# Designing a minibinder against a RelE/ParE family toxin

The target is a type II toxin-antitoxin system RelE/ParE family toxin from Flavobacteriales: MLRNKSKTFSIKLNKLILYNIGLLADHPAIGRKTDVEKIRVKIVRDYLIFYEFSNSELIILSIWDGRREDKK

The starting binder has 79 residues: SMFFVNFPESLLDTLFENMKREIGSEKEVILEILDVIEEFMGKAIELAKKRPKYRKQAEERKEKLKKWIEEKRKEYENQ

A model of the two together, with the target as the first chain:
């Protein structure tokens, strides 16, 4: 069985993150521009979705837990 | 009109590594993490298949995900 942390992360991915990826597929320019050309970020509660888009393709580059990335 | 969502293999690797760091790296936990990743990517792929233009690409992504999952399961089940 999933641990509490695994189940919480599964719910976030399958309900919150997928929903926001769908929003990006419809409106890819809504995320913030980053210092790296073409790379944008969508902030979703305590997670960051890094992505880029061109030629009718949206590429999901990474999904970060912002709480875990505070050192770097 | 909508963009095709691409999930490169590097995303699978980073999700896997991030979840190991957050949840744990024991064998039982690793297998549960892989189940979570498989469910997430499966749902994302099904969204792409609803658009006829991208159905073939979505099937190719599904096969790559299946292979990635099998390789990771093998890596930890042999421990």
């Amino acid at each position: 069985m999933l641990r509490n942390k695994s189940k919480t992360f599964s719910i976030k991915l399958n309900k919150l993150i997928l929903y926001n990826i769908g929003l990006l597929a419809d409106h890819p320019a809504i995320g913030r521009k980053t210092d790296v050309e073409k790379i944008r970020v969508k902030i979703v509660r305590d997670y960051l979705i890094f992505y880029e888009f061109s030629n009718s393709e949206l590429i999901i580059l990474s999904i970060w837990d912002g709480r875990r990335e505070d050192k770097k | 009109s909508m963009f095709f969502v691409n999930f490169p293999e590097s995303l699978l690797d980073t999700l896997f590594e991030n979840m190991k760091r957050e949840i744990g790296s024991e064998k039982e936990v690793i297998l549960e993490i892989l189940d979570v990743i498989e469910e997430f990517m499966g749902k994302a792929i099904e969204l792409a298949k609803k658009r006829p233009k991208y159905r073939k690409q979505a099937e190719e992504r599904k096969e790559k995900l299946k292979k990635w999952i099998e390789e990771k399961r093998k890596e930890y089940e042999n421990q």

The binder's first strand pairs with the target strand at Leu58 and Ile60. Its first two helices cover nearby, largely hydrophobic target surface, including Phe9, Leu13, Ile17, Leu18 and Ile63. All structures and outcomes here are computed, not measured. Each design mutates the current lead, initially the starting binder.

## Design 1

The binder takes serine in place of Pro8, phenylalanine in place of Leu11 and leucine in place of Ile23. On the target, Pro8 touches Ile59; Leu11 touches Ile60, Ser62 and Ile63; and Ile23 touches Lys5 and Ser6.

The calculation favors this design, which becomes the current lead. Phe11 and Leu23 keep their predecessors' partners, while Ser8 hydrogen-bonds to the target backbone at Ile60 and Leu61. Unlike proline, serine has a backbone NH and a hydroxyl, which may extend the pairing, though its contribution is not isolated.

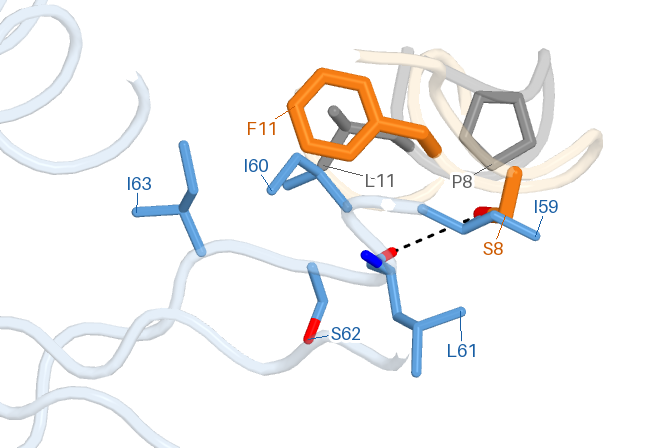
Serine in place of Pro8 and phenylalanine in place of Leu11 beside target Ile59 to Ile63, with old side chains gray, new ones orange and target residues blue. Each close-up shows one of several predicted models, with close polar atoms joined by dashes; a bond that most other predictions lack is treated as absent in the text.

## Design 2

Leucine goes in place of Phe3, a loop residue that hydrogen-bonds to target Ala25 through its backbone and rests against Ala25, Pro28, Phe53, Ser56 and Glu57.

The predicted loss is large, and the binder cannot be placed reliably. This lead may depend on the ring's broad contact.

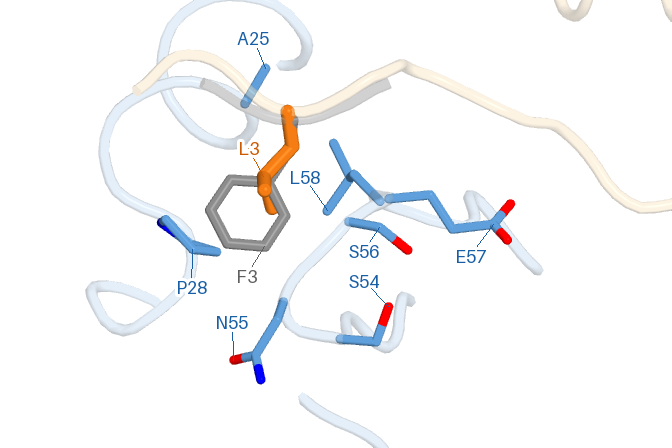
Leucine in place of Phe3, near target Ala25, Pro28 and Glu57.

## Design 3

This design has glutamate in place of Asn18 and methionine in place of Leu23. Asn18 hydrogen-bonds to the backbone of target Ile63 and touches Trp64; Leu23 meets target Lys5 and Ser6.

It is far inferior by the score, with no dependable binding geometry. Losing asparagine's hydrogen-bond donor is one possible cause.

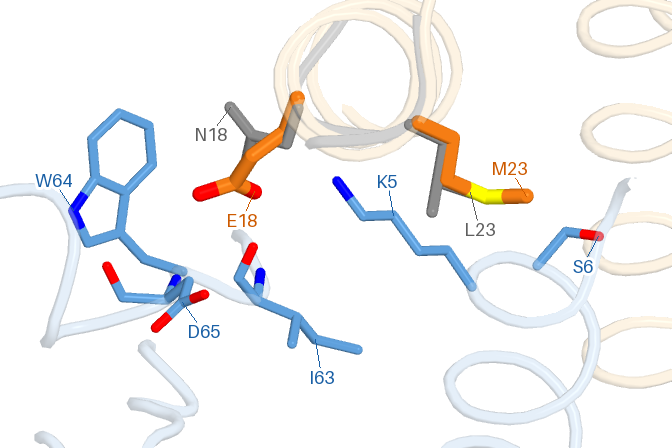
Glutamate in place of Asn18 and methionine in place of Leu23, overlaid on the lead's pose near target Lys5, Ser6 and Ile63.

## Design 4

The mutations are phenylalanine in place of Val5, leucine in place of Phe7 and asparagine in place of Glu22. Val5 touches target Ile21, and Phe7 target Ile60. Glu22 forms a salt bridge with target Arg68, near the like-charged Asp65.

The calculation strongly disfavors the set and leaves its placement uncertain. Crowding on the strand or loss of the salt bridge could be responsible.

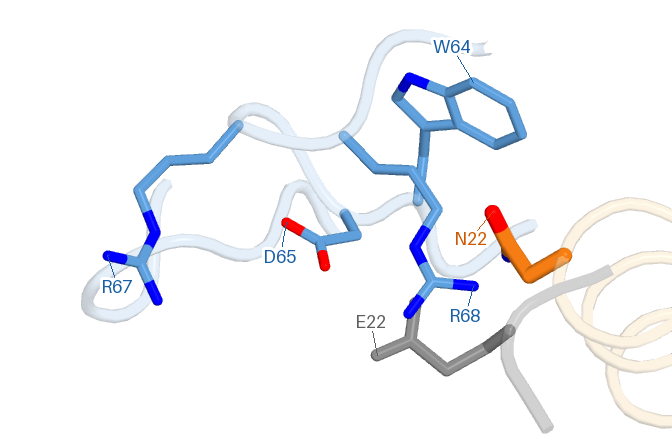
Asparagine in place of Glu22, near target Asp65, Arg67 and Arg68.

## Design 5

The binder receives leucine in place of Phe4, isoleucine in place of Phe11 and threonine in place of Arg61. Phe4 makes backbone hydrogen bonds with target Ser56 and Leu58, Phe11 covers target Ile60, Ser62 and Ile63, and Arg61 has no lasting contact.

By the model, it is much less likely to bind, and no clear pose emerges. Beta-branched isoleucine may suit the helix poorly, but any of the three could be at fault.

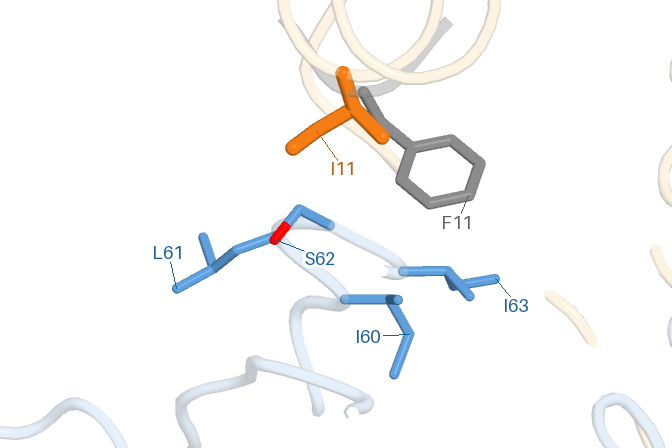
Isoleucine in place of Phe11, overlaid on the lead's pose beside target Ile60 to Ile63.

## Design 6

Alanine goes in place of Phe3, which lies by target Pro28 and Phe53, and glycine in place of Asn6, which hydrogen-bonds to target Glu57 and pairs with Leu58 and Ile60.

The result is a large predicted loss, without a trustworthy complex. Alanine offers little packing surface, and flexible glycine probably loosens the strand.

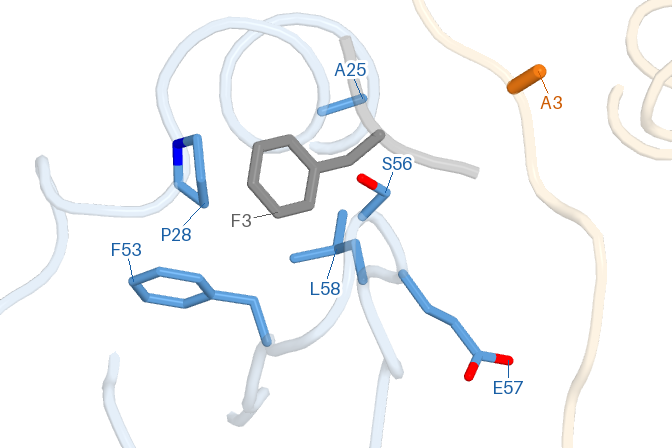
Alanine in place of Phe3, overlaid on the lead's pose near target Ala25, Pro28 and Phe53.

## Design 7

This design carries alanine in place of Phe7, arginine in place of Leu23 and methionine in place of Glu28. Phe7 touches target Ile60, Leu23 meets target Lys5 and Ser6, and Glu28 has no consistent partner.

It is far inferior by the score, and its docking is unresolved. Lost packing at position 7, or a positive charge beside target Lys5, might explain this.

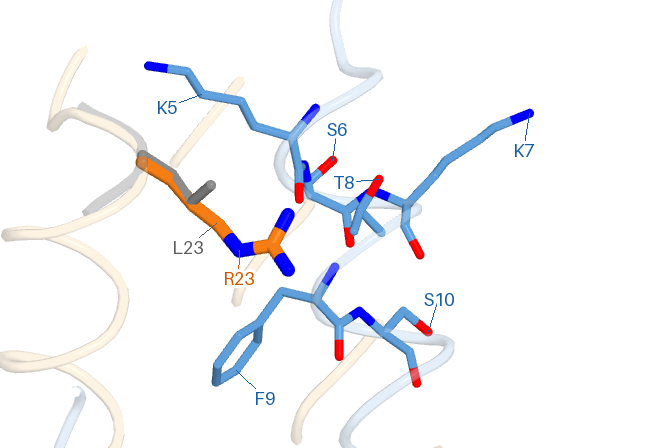
Arginine in place of Leu23, overlaid on the lead's pose beside target Lys5 to Ser10.

## Design 8

The only mutation is serine in place of Phe3, whose target neighbors include Ala25, Pro28 and Phe53.

The calculation strongly disfavors it and finds no reliable pose. A small polar side chain probably cannot fill this partly hydrophobic recess.

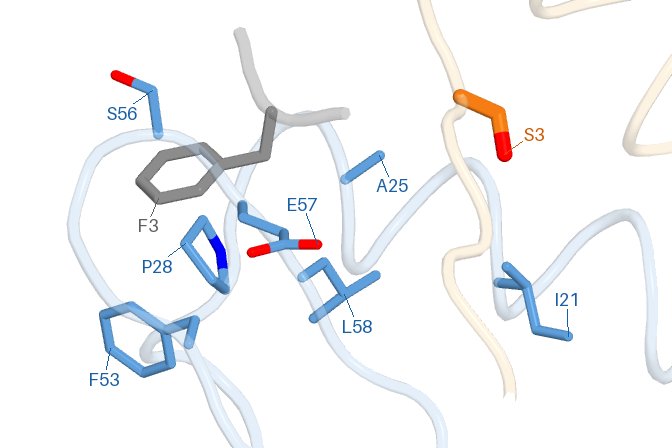
Serine in place of Phe3, overlaid on the lead's pose near target Ala25, Pro28 and Phe53.

## Design 9

Lysine goes in place of Glu32, a second-helix residue hydrogen-bonded to target Ser6.

The model rates this design much less likely to bind and cannot position it with confidence. The reversed charge may be unwelcome near the target's basic N-terminal segment.

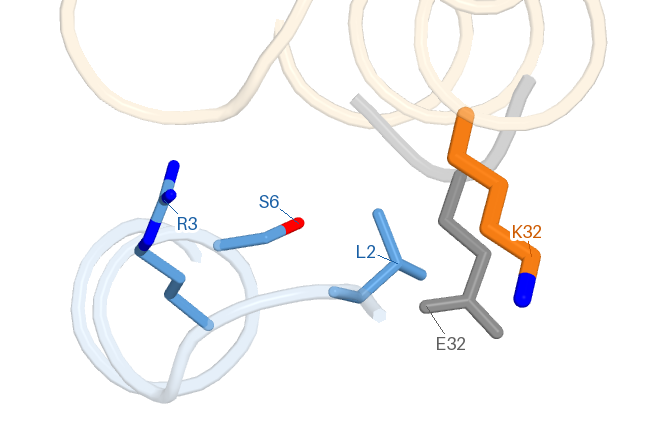
Lysine in place of Glu32, near target Leu2, Arg3 and Ser6.

## Design 10

The binder strand takes isoleucine in place of Phe7, which lies against target Ile60.

A predicted gain makes this the current lead. Ile7 keeps that contact, while binder Ser8 and Ser10 add hydrogen bonds to the target backbone at Ile60 and Leu61, respectively. Glu32 loses its bond to target Ser6. Isoleucine's preference for strands may help the pairing settle.

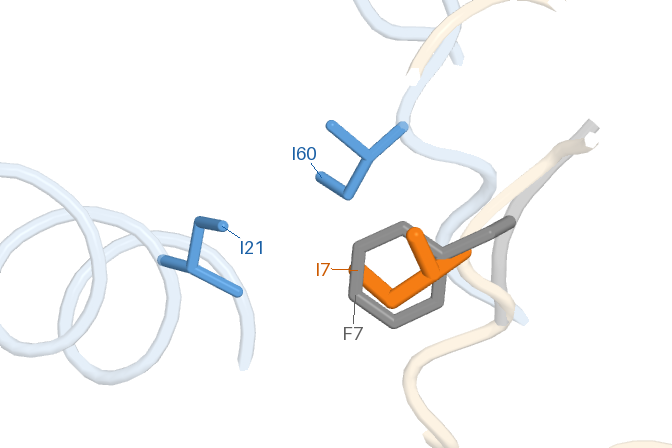
Isoleucine in place of Phe7, near target Ile21 and Ile60.

## Design 11

The mutations are glutamine in place of Asn6, which hydrogen-bonds to target Glu57 and touches Ile59, and alanine in place of Val36, which touches target Ser10.

The pair is far inferior by the score. Gln6 preserves the backbone pairing but loses target Glu57, and Ala36 makes no persistent contact. One side chain may be too long, the other too short.

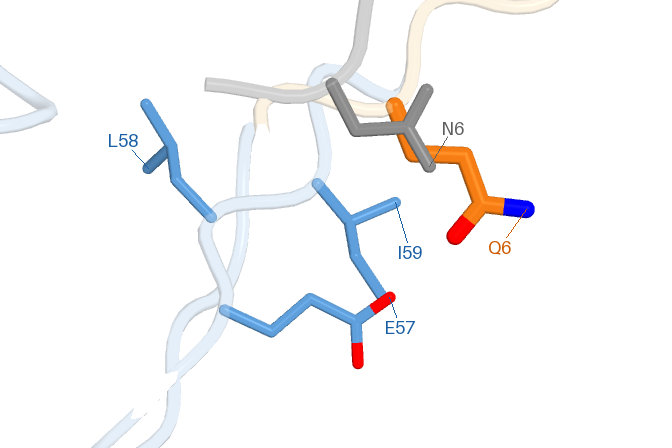
Glutamine in place of Asn6, beside target Glu57, Leu58 and Ile59.

## Design 12

Methionine goes in place of Leu47, a second-helix residue with no regular target contact.

The predicted loss is large. Met47 only grazes target Gly22, while binder Met2 loses target Ala25 and Leu15 loses target Leu13. These small shifts do not explain so large a drop.

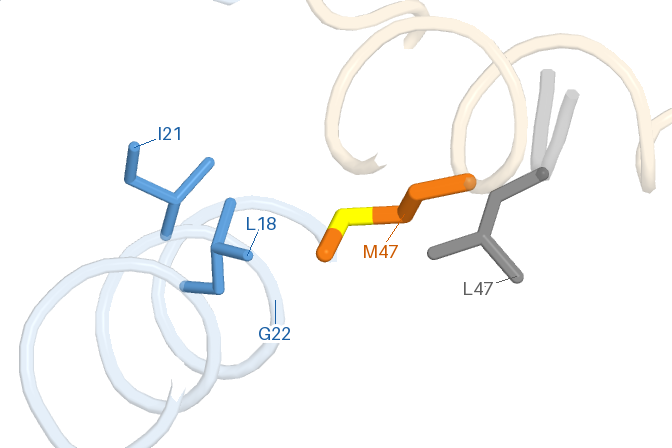
Methionine in place of Leu47, near target Leu18, Ile21 and Gly22.

## Design 13

The binder has tryptophan in place of Phe3, valine in place of Leu15 and lysine in place of Arg21. Phe3 occupies the recess by target Pro28; Leu15 touches target Phe9, Leu13 and Ile63; Arg21 lies against the like-charged target Arg68.

The calculation strongly disfavors the combination, yielding no convincing arrangement. Tryptophan may be too bulky, or valine too short to reach leucine's partners.

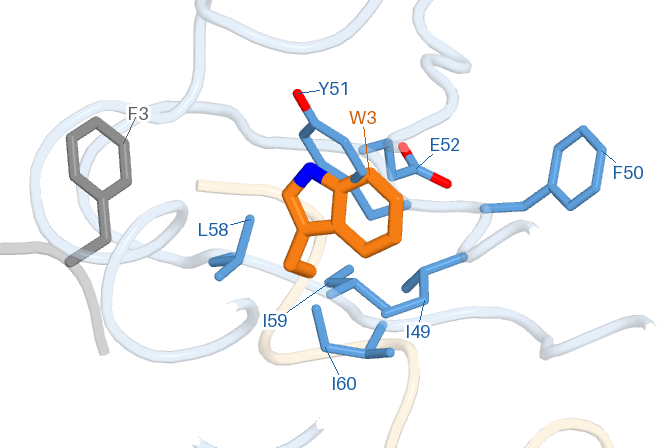
Tryptophan in place of Phe3, overlaid on the lead's pose with target Ile49 to Glu52 and Leu58 to Ile60.

## Design 14

Leucine again goes in place of Phe3, which still touches target Ala25, Pro28, Phe53, Ser56 and Glu57.

The design is superior by the score and becomes the current lead. Leu3 keeps the backbone bond to target Ala25 and trades Phe53 for Leu58. Only Ile7 distinguishes this sequence from design 2, so the positions appear coupled, perhaps through how the strand sits.

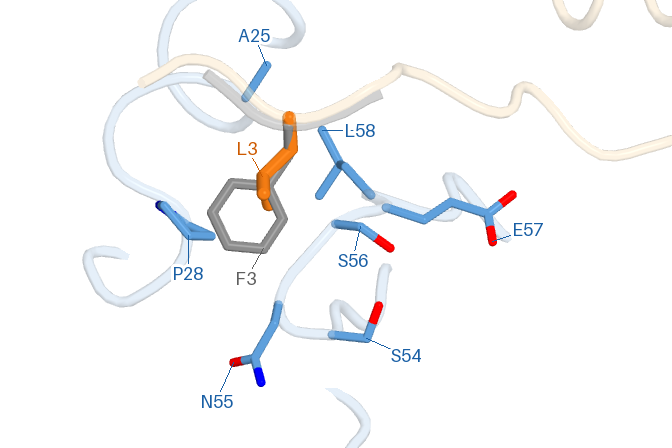
Leucine in place of Phe3, near target Ala25, Pro28 and Leu58.

## Design 15

This design puts phenylalanine in place of Val5, which touches target Ile21, and leucine in place of Phe40, which covers target Leu13, Ile17 and Leu18.

Binding is much less likely by the model, with no well-defined pose. Design 4 shares Phe5, suggesting that a ring crowds the strand, although neither design tests it alone.

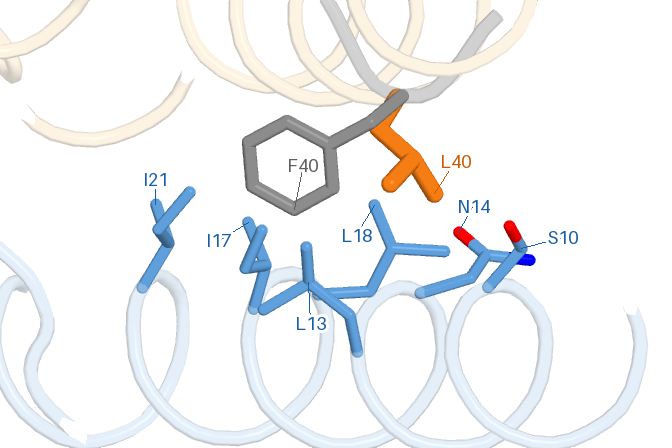
Leucine in place of Phe40, near target Leu13, Ile17 and Leu18.

## Design 16

The first helix takes tryptophan in place of Met19, which touches target Phe9, and phenylalanine in place of Leu23, which meets target Lys5 and Ser6.

A large predicted loss follows. Trp19 reaches target Leu13 and Phe23 reaches target Phe9, but binder Leu15 loses both, and Phe40 loses Leu13. The rings seem to displace existing packing.

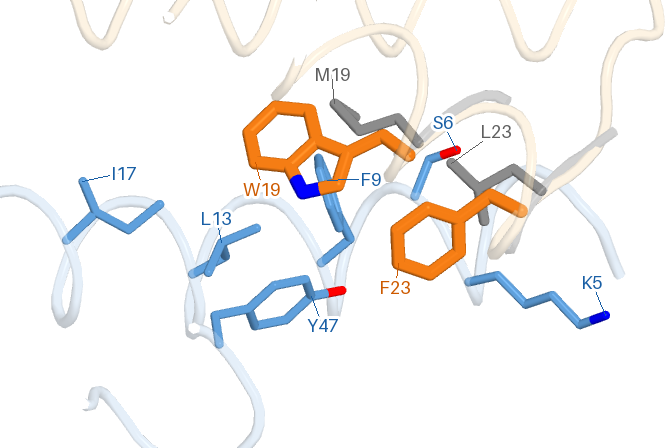
Tryptophan in place of Met19 and phenylalanine in place of Leu23, near target Lys5, Ser6, Phe9 and Leu13.

## Design 17

Phenylalanine goes in place of Ser8, which hydrogen-bonds to the target backbone at Ile60 and Leu61.

It is strongly disfavored by the calculation. Phe8 keeps the main-chain pairing and touches target Ile59 and Leu61, but the hydroxyl's bonds vanish. Added packing apparently cannot replace them.

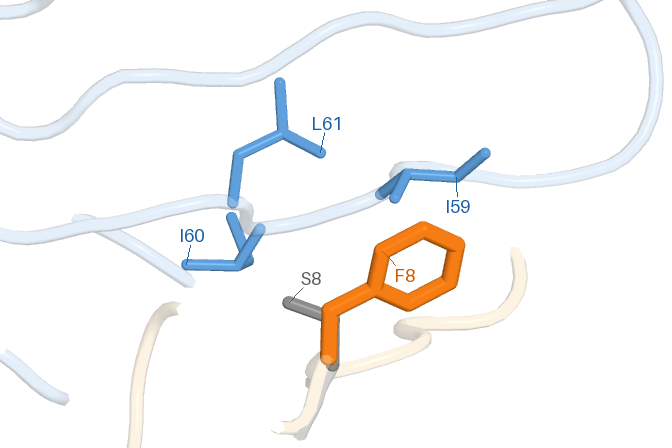
Phenylalanine in place of Ser8, beside target Ile59, Ile60 and Leu61.

## Design 18

The mutations are isoleucine in place of Val5, which touches target Ile21, and glutamate in place of Phe40, which covers target Leu13, Ile17 and Leu18.

The design is more likely to bind, by the model, and becomes the current lead. Ile5 reaches target Ala25 as well as Ile21, and Glu40 lies against target Asn14 and Lys15. Binder Leu3 gains target Phe53, though Ile7 and Leu15 lose some packing. Fuller packing at position 5 and an acid near Lys15 may both help, but their effects cannot be separated.

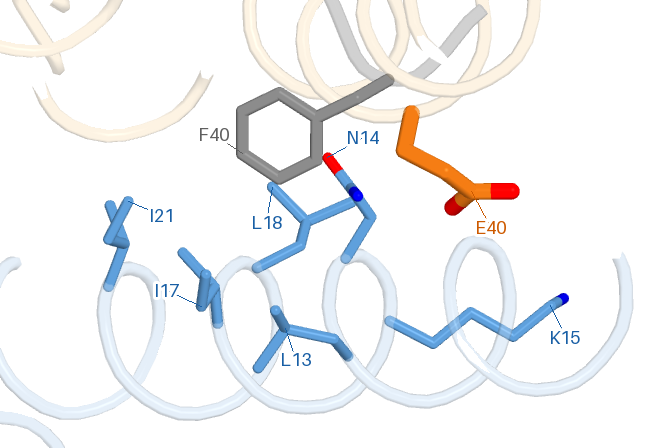
Glutamate in place of Phe40, near target Leu13, Asn14, Lys15 and Leu18.

## The final design

Design 18 is the best overall, far superior to the start by the score, with a confidently predicted interface. It carries Leu3, Ile5, Ile7, Ser8, Phe11, Leu23 and Glu40.

Its sequence is: SMLFINISESFLDTLFENMKRELGSEKEVILEILDVIEEEMGKAIELAKKRPKYRKQAEERKEKLKKWIEEKRKEYENQ

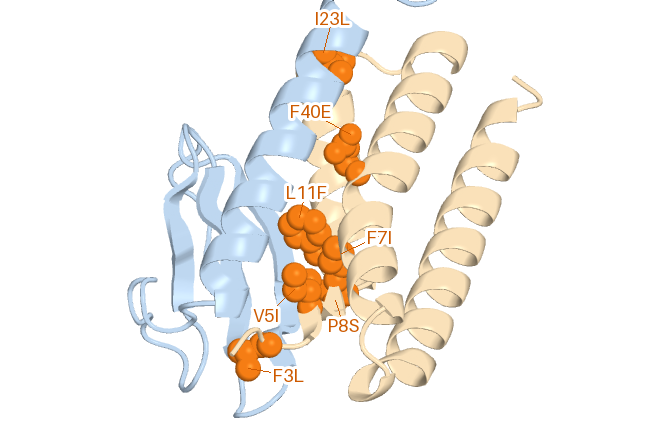
The final complex, with the target pale blue, the binder pale orange and side chains that differ from the start as orange spheres.

## What this target wants

The predictions favor a binder strand paired along target Leu58 to Ile60, followed by polar groups that bond to the target backbone. On the binder, that means asparagine at 6 facing target Glu57, isoleucine at 7, and serine at 8, with Ser10, Thr14 and Asn18 continuing the bonds to target Leu61 and Ile63.

Binder position 3 needs a substantial hydrophobic side chain, with leucine preferred to phenylalanine only once Ile7 is present. The favored designs also have a branched aliphatic residue at 5, Phe11 and Leu15 against target Ile63, and Met19, Leu23 and Val36 along the target helix. Glutamates at 22, 32 and 40 sit near basic target residues, although Glu40 is tested only alongside Ile5.

The predictions argue against serine at binder position 3, phenylalanine at 8, lysine at 32 and methionine at 47. With less certainty, since these come in combinations, they also disfavor alanine or tryptophan at 3, replacing Asn6, and aromatic rings at 5, 19 and 23.